# Minibinder interface on the putative N-acetyltransferase YvbK

A histidine on one strand of YvbK, a putative N-acetyltransferase from Planctomycetota, is touched from several sides by the starting binder, a 63-residue protein with three helices. All structures and binding outcomes here are computed, with no experimental affinity data behind them.

Target sequence (possibly a single domain): MTITTLMQYTIKLISHTQAPLDLLLEADPSVEKINAYLPHSHCYAAITSINQICGLYVLTPHSSNTIELMNLAVYPDHQKQGIGTTLLKHAIQTARSRHYHTLTLGTGIFGYQLPFYQSLGFTPTYSIPNYFLNHYSKIIYESGKQHHHMTCLSYSLE

Starting binder: MPMVSDRVYRTFEELMRLSQRVVFEGDEEAEERVDEILESLSPRDLRQIKRLHDIMHGRGIYP

The binder's N-terminal loop runs along that histidine, target His62, while its helices 1 and 3 reach target Tyr126 and Ile128. Each round applies changes to the working design, the best one so far. Changes are made in pairs, so their separate effects can only be inferred.

## The N-terminal loop and its neighbours

With Val4Ser + Val22Ala in place, the binder is predicted to underperform the starting design. Binder Val4 pairs backbone to backbone with target His62, while Val22 in helix 1 has no steady contact. The variant has no reliable pose. Valine favours an extended backbone more than serine does, which may matter for the pairing.

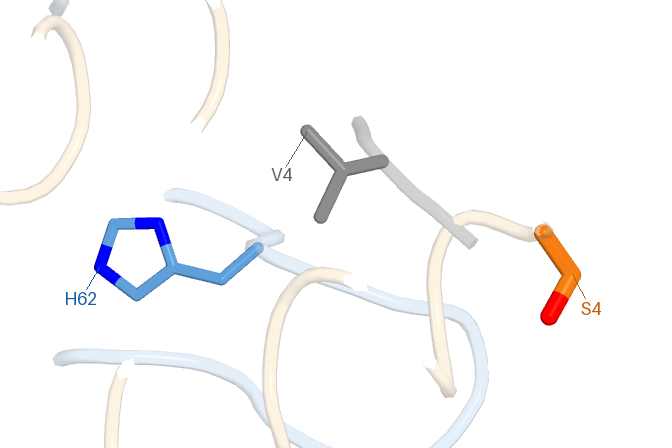
Val4Ser beside target His62, overlaid on the earlier pose, with the old side chain gray, the new one orange and target residues blue. These views use one predicted model apiece and draw its polar contacts as dashes; the discussion ignores those that don't recur across predictions.

Once Val4Tyr + Arg59Ile is introduced, the design becomes a weaker binder in the prediction. Binder Arg59, in the C-terminal loop, has no steady partner at this stage. The model again cannot place the variant with confidence, so a large aromatic may suit position 4 no better than a small polar residue.

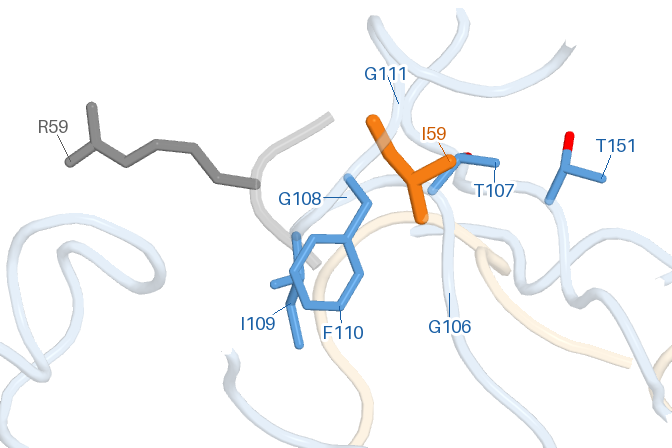
Arg59Ile overlaid on the earlier pose, near target Gly106 to Gly111 and Thr151.

Predicted affinity after Asp6Pro + His53Phe stands below that of the working design. In helix 1, binder Asp6 hydrogen-bonds to target Ser63, Ser64 and Asn65, and in helix 3, His53 bonds to the backbone of target Pro129. Neither new side chain can form such bonds, which may explain why no dependable pose emerges.

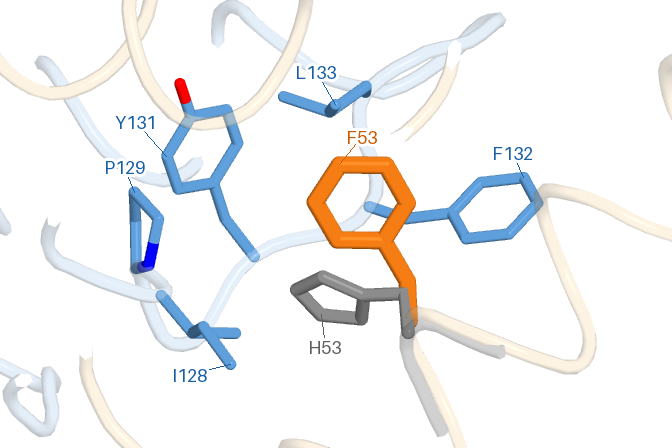
His53Phe overlaid on the earlier pose, with target Ile128, Pro129, Tyr131 and Phe132.

## Helix 1 and the loops at either end

With Tyr9Trp + Gln20Ser in place, the binder is predicted to outperform the working design, and both changes are carried forward. Trp9 lies on the same target residues as the tyrosine, His62, Ser63 and Thr66, and its larger ring plausibly covers them more fully. Ser20 keeps the hydrogen bond to the backbone of target Ser127 but gives up the glutamine's packing there and on Tyr126. Binder Leu52 also leaves target His62, so the gain is not obvious from the contacts alone.

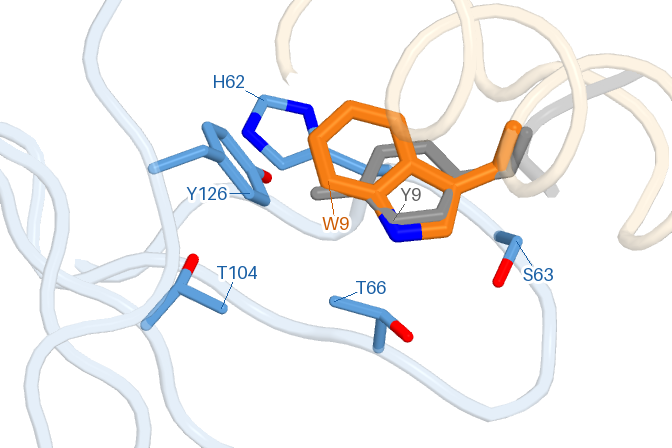
Tyr9Trp against target His62, Ser63 and Thr66.

Once Arg17Leu + Ile61Met is introduced, the design is expected to become a weaker binder. Arg17 in helix 1 rests on target Tyr126, which leucine only grazes. In the C-terminal loop, Ile61 packs against target Met70, whereas methionine merely brushes Ile109 and His148. Binder Tyr62 picks up target Pro29, but binder His53 loses target Tyr131.

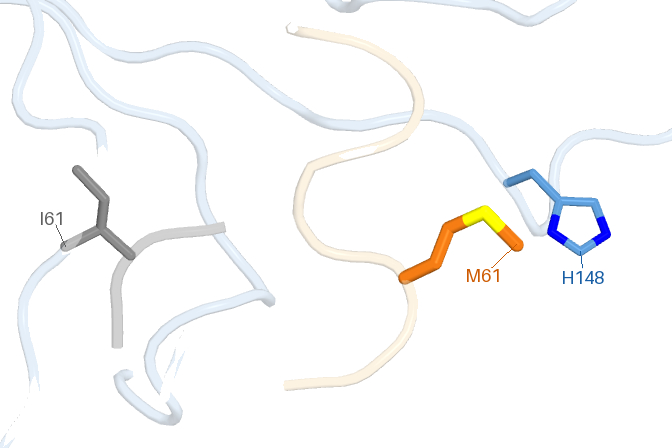
Ile61Met near target His148, with the old binder laid onto the new pose.

Computed affinity after Pro2Gln + Val4Thr stands far below that of the working design. Binder Pro2 normally sits against target His40, and the variant finds no trustworthy pose. Threonine keeps valine's branched shape but adds a hydroxyl, while glutamine removes proline's rigidity. Either could unsettle the loop's pairing with target His62.

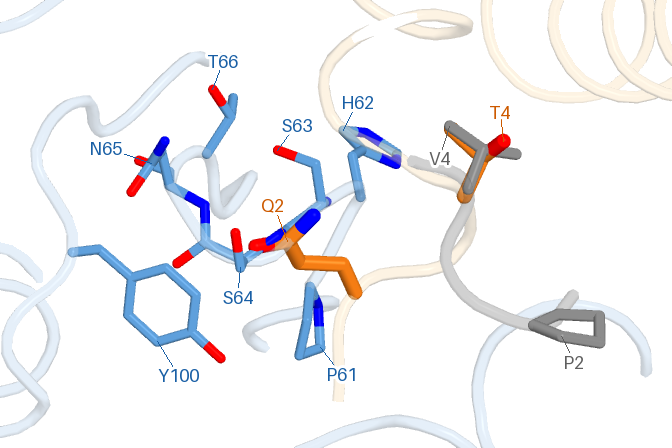
Pro2Gln + Val4Thr overlaid on the earlier pose, along target Pro61 to Thr66.

With Asp6Ser + Arg17Tyr in place, the binder is predicted to underperform the working design by a wide margin, and its placement is uncertain. Serine is shorter than aspartate and uncharged, so it may not sustain the bonds to target Ser63, Ser64 and Asn65. The tyrosine also puts a stiff ring where a flexible arginine lies on target Tyr126.

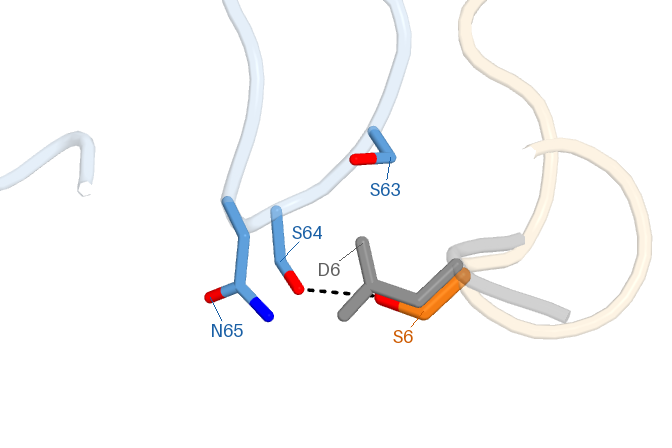
Asp6Ser facing target Ser63, Ser64 and Asn65.

## Helix 3 and the surface around target Glu68

Once Met56Trp + Arg59Ile is introduced, the design becomes a much weaker binder in the prediction, with no reliable pose. In the working design, Met56 packs on target Ile128, and Arg59 now forms a salt bridge with target Glu68 while lying against Met70 and Met150. Isoleucine cannot pair with that acid, and tryptophan may be too wide for position 56.

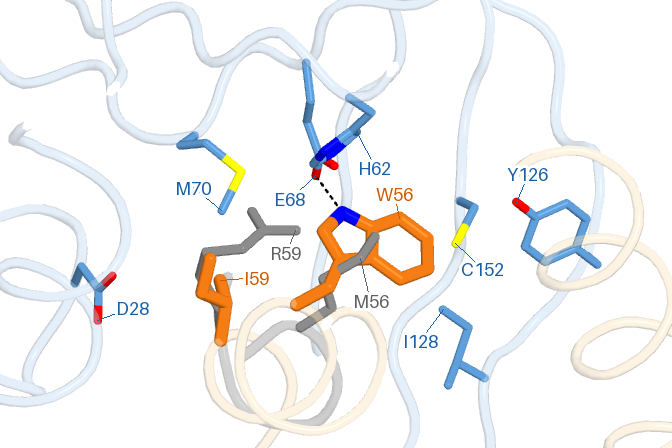
Met56Trp + Arg59Ile among target Glu68, Met70, Tyr126 and Ile128.

Predicted affinity after Lys50Tyr + Arg59Leu stands far below that of the working design. Tyr50 packs on target Phe132, which the lysine hardly reaches. Leu59 stays against target Met70 and meets Asp28, but the salt bridge is gone, and binder Met1 loses its bond to target His40. The added packing seems a poor exchange for a charge beside two target acids.

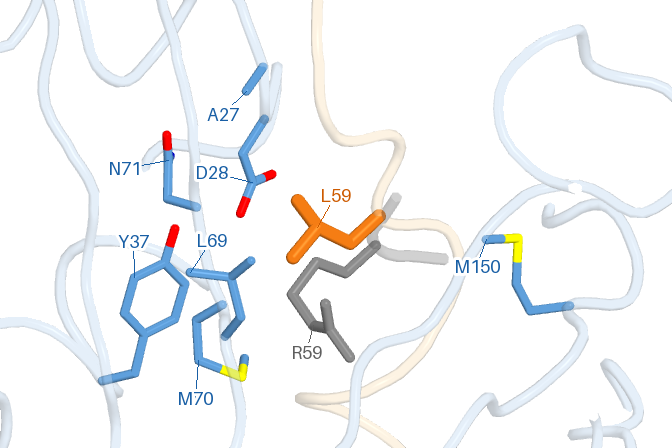
Arg59Leu near target Asp28, Met70 and Met150.

With Gly60Pro + Ile61Val in place, the binder is predicted to underperform the working design. Pro60 gains packing on target Pro29, where glycine has only glancing contacts nearby. The shorter Val61 leaves target Met70 and skims several residues without settling on any. Proline also restricts the backbone, which may hamper the loop's fit.

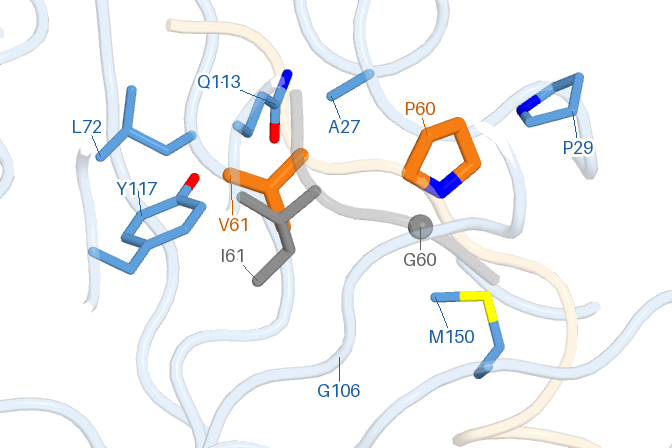
Gly60Pro + Ile61Val near target Ala27, Pro29, Leu72 and Tyr117.

Once His53Tyr + Met56Arg is introduced, the design is expected to become a tighter binder, and it takes over as the working design. Tyr53 adds packing on target Ile128 and extends the hydrogen bonding from the backbone of Pro129 to that of Tyr131 and Phe132. Arg56 keeps methionine's contact with target Ile128, while adding a salt bridge to Glu68 and a hydrogen bond to Tyr126. Both side chains combine a nonpolar body with a polar tip, which appears to suit this mixed surface.

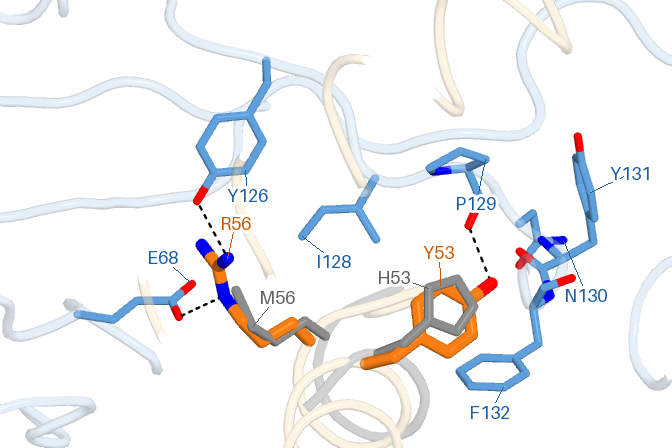
His53Tyr + Met56Arg with target Glu68, Tyr126 and Ile128 to Phe132.

## The edges of the site

Computed affinity after Glu13Met + Gly58Asp stands far below that of the working design. Met13 still packs on target Tyr126 but cannot keep glutamate's hydrogen bond. Asp58 gains contact with target Asn130, yet the pose shifts, taking binder Leu52 off target His62 and binder Ile55 off target Ala36 and Tyr37. The turn after helix 3 may need glycine's flexibility.

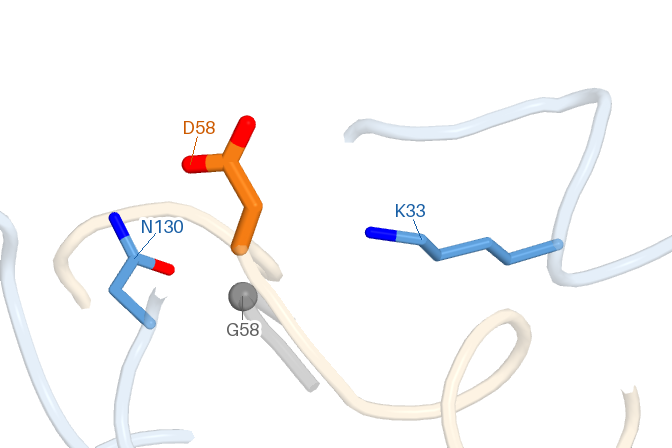
Gly58Asp beside target Lys33 and Asn130.

With Val23Pro + Ile61Val in place, the binder is predicted to underperform the working design badly. Pro23 keeps target Tyr131 but loses Pro129, and position 61 goes from a faint contact to no steady one. The binder shifts, pulling its Glu13 from target Tyr126 and its Phe24 from target His149. Proline lacks a backbone NH and may distort helix 1.

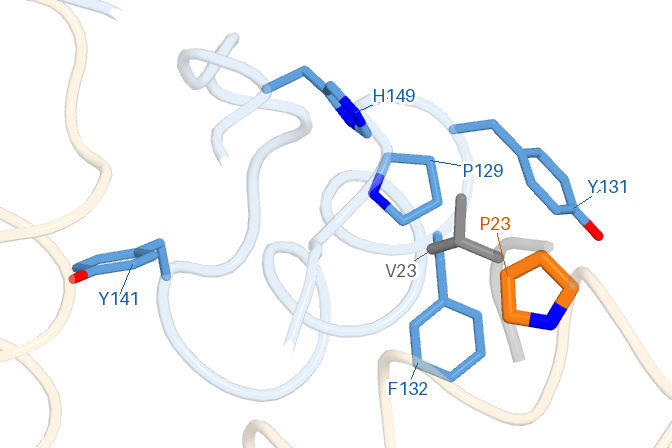
Val23Pro near target Pro129, Tyr131 and His149.

Once Met3Thr + Arg17Ala is introduced, the design becomes neither a tighter nor a weaker binder in the prediction, and the pair is not kept. Thr3 holds target Pro61 and His62 but lets go of Ser63, and Ala17 scarcely reaches target Tyr126. These long side chains therefore look dispensable, and lost arginine packing alone is unlikely to explain the earlier rounds at position 17.

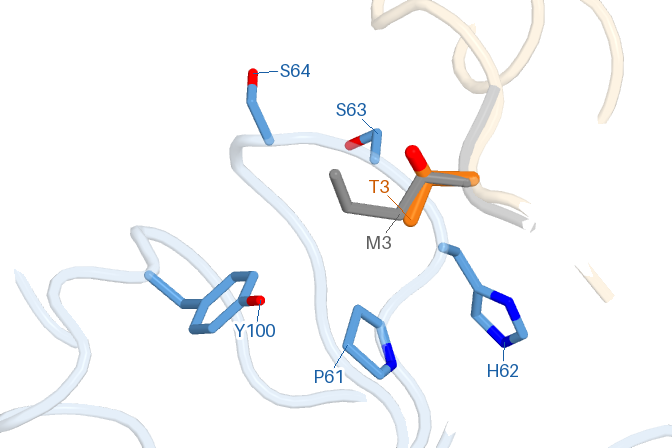
Met3Thr beside target Pro61, His62 and Ser63.

## The C-terminal loop

Predicted affinity after Asp35Asn + Pro63Ile stands above that of the working design, and both changes are kept. Position 35 in helix 2 has no steady contact before or after. At the C-terminus, where proline has no lasting partner, Ile63 packs among target Leu72, Gly84, Leu88 and Phe116, and a backbone hydrogen bond forms with Gln113. Binder Arg59 also gains a salt bridge to target Asp28. Filling this hydrophobic pocket is the likelier source of the gain, though the change is never tested alone.

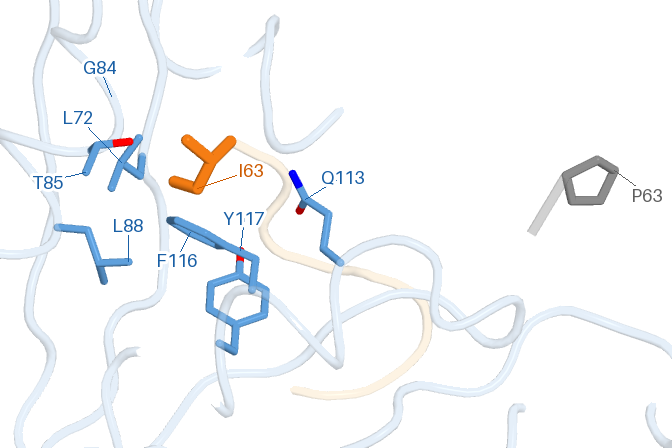
Pro63Ile among target Leu72, Gly84, Leu88, Gln113 and Phe116, with the old binder laid onto the new pose.

With Arg59Pro + Ile61Glu in place, the binder is predicted to fall far short of the working design. Pro59 loses the salt bridge to target Asp28 and the hold on Met70. Ile61 by now packs on target Leu69 and Asn71 and makes backbone bonds with Gly106 and Tyr117, whereas glutamate only grazes His148. The pose shifts and binder Tyr62 leaves target Gln113, suggesting that the tail comes loose as a unit.

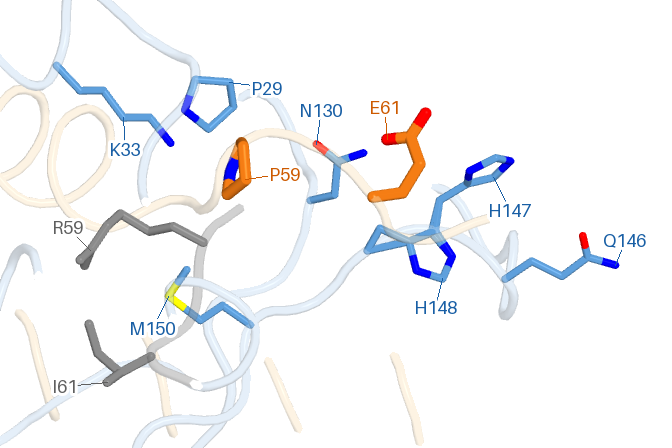
Arg59Pro + Ile61Glu near target Pro29, Lys33 and His148, with the old binder laid onto the new pose.

## The helical core of the interface

Once Trp9His + Arg56Leu is introduced, the design is expected to become a much weaker binder. His9 touches the same target residues as tryptophan but lacks the hydrogen bond that Trp9 now makes to target Thr66. Leu56 packs only on target Met70, giving up His62, Ile128 and the polar links to Glu68 and Tyr126. The larger loss of contacts is at position 56, which probably bears more of the cost.

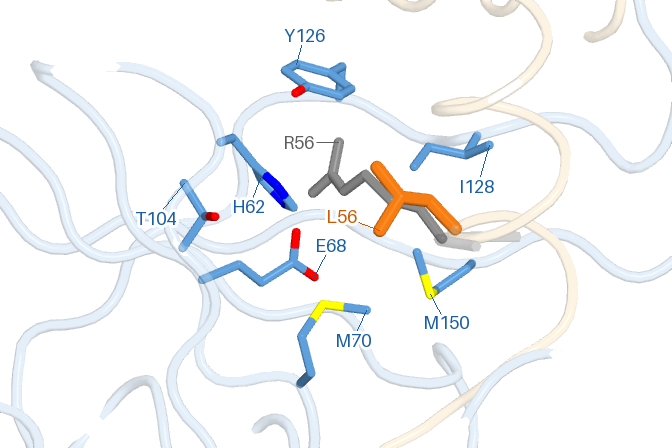
Arg56Leu among target His62, Glu68, Met70, Tyr126 and Ile128.

Computed affinity after Leu38Ala + Tyr53Gln stands below that of the working design. Trimming Leu38 in helix 2 nearly removes its contact with target Leu133. Gln53 still packs on target Ile128 and Phe132 and bonds to the backbone of Pro129, but loses the bonds to Asn130, Tyr131 and Phe132. It may lack the tyrosine's reach into this loop.

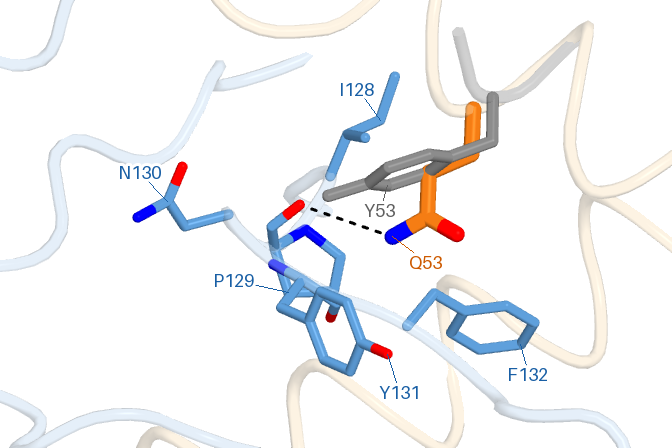
Tyr53Gln against target Ile128 to Phe132.

With Glu31Arg + Arg56Tyr in place, the binder is predicted to underperform the working design by a large margin. Arg31 in helix 2 gains packing on target Tyr141, where glutamate only brushes Ser137 and Lys138. Tyr56, like the leucine before it, lies on target Met70 and drops the links to Glu68 and Tyr126. A hydroxyl seems no substitute for arginine's charge here.

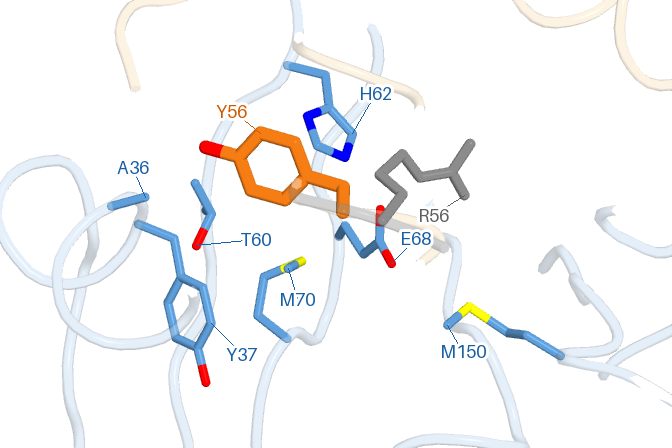
Arg56Tyr near target His62, Glu68 and Met70.

## The whole interface

The best design carries Tyr9Trp + Gln20Ser + Asp35Asn + His53Tyr + Met56Arg + Pro63Ile. It is predicted to bind far better than the start, with a confidently modelled interface.

Final binder: MPMVSDRVWRTFEELMRLSSRVVFEGDEEAEERVNEILESLSPRDLRQIKRLYDIRHGRGIYI

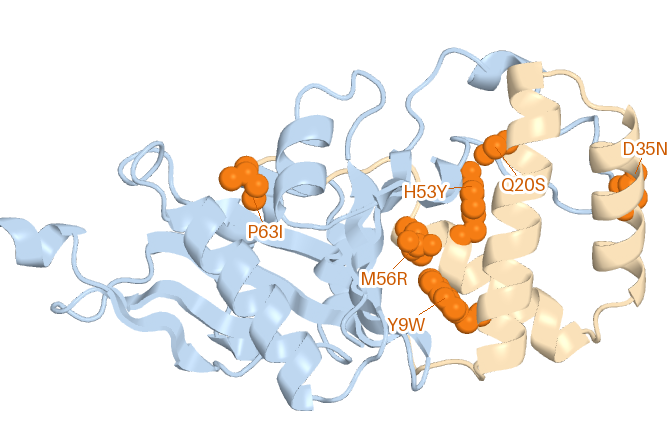
The final complex, with the target pale blue, the binder pale orange and side chains that differ from the start as orange spheres.

The predictions favour a binder that pairs its N-terminal backbone with target His62, keeping Val4 and Asp6, with a large aromatic at position 9. Across the target's Tyr126 to Phe132 stretch, they favour binder Glu13 and Tyr53, which both pack and hydrogen-bond. Arginines at binder positions 56 and 59 meet target Glu68 and Asp28. In the tail, Ile61 lies along the target's strands and hydrophobic Ile63 fills the pocket by target Leu72, Leu88 and Phe116. Binder positions 3 and 17 appear to tolerate smaller residues.

With the caveat that every change is tested in a pair, the predictions argue against uncharged replacements for Arg56 or Arg59, substitutes for Val4, Asp6 or Ile61, and new prolines in helix 1 or the C-terminal loop. They also disfavour gaining peripheral packing at the cost of a central salt bridge or hydrogen bond.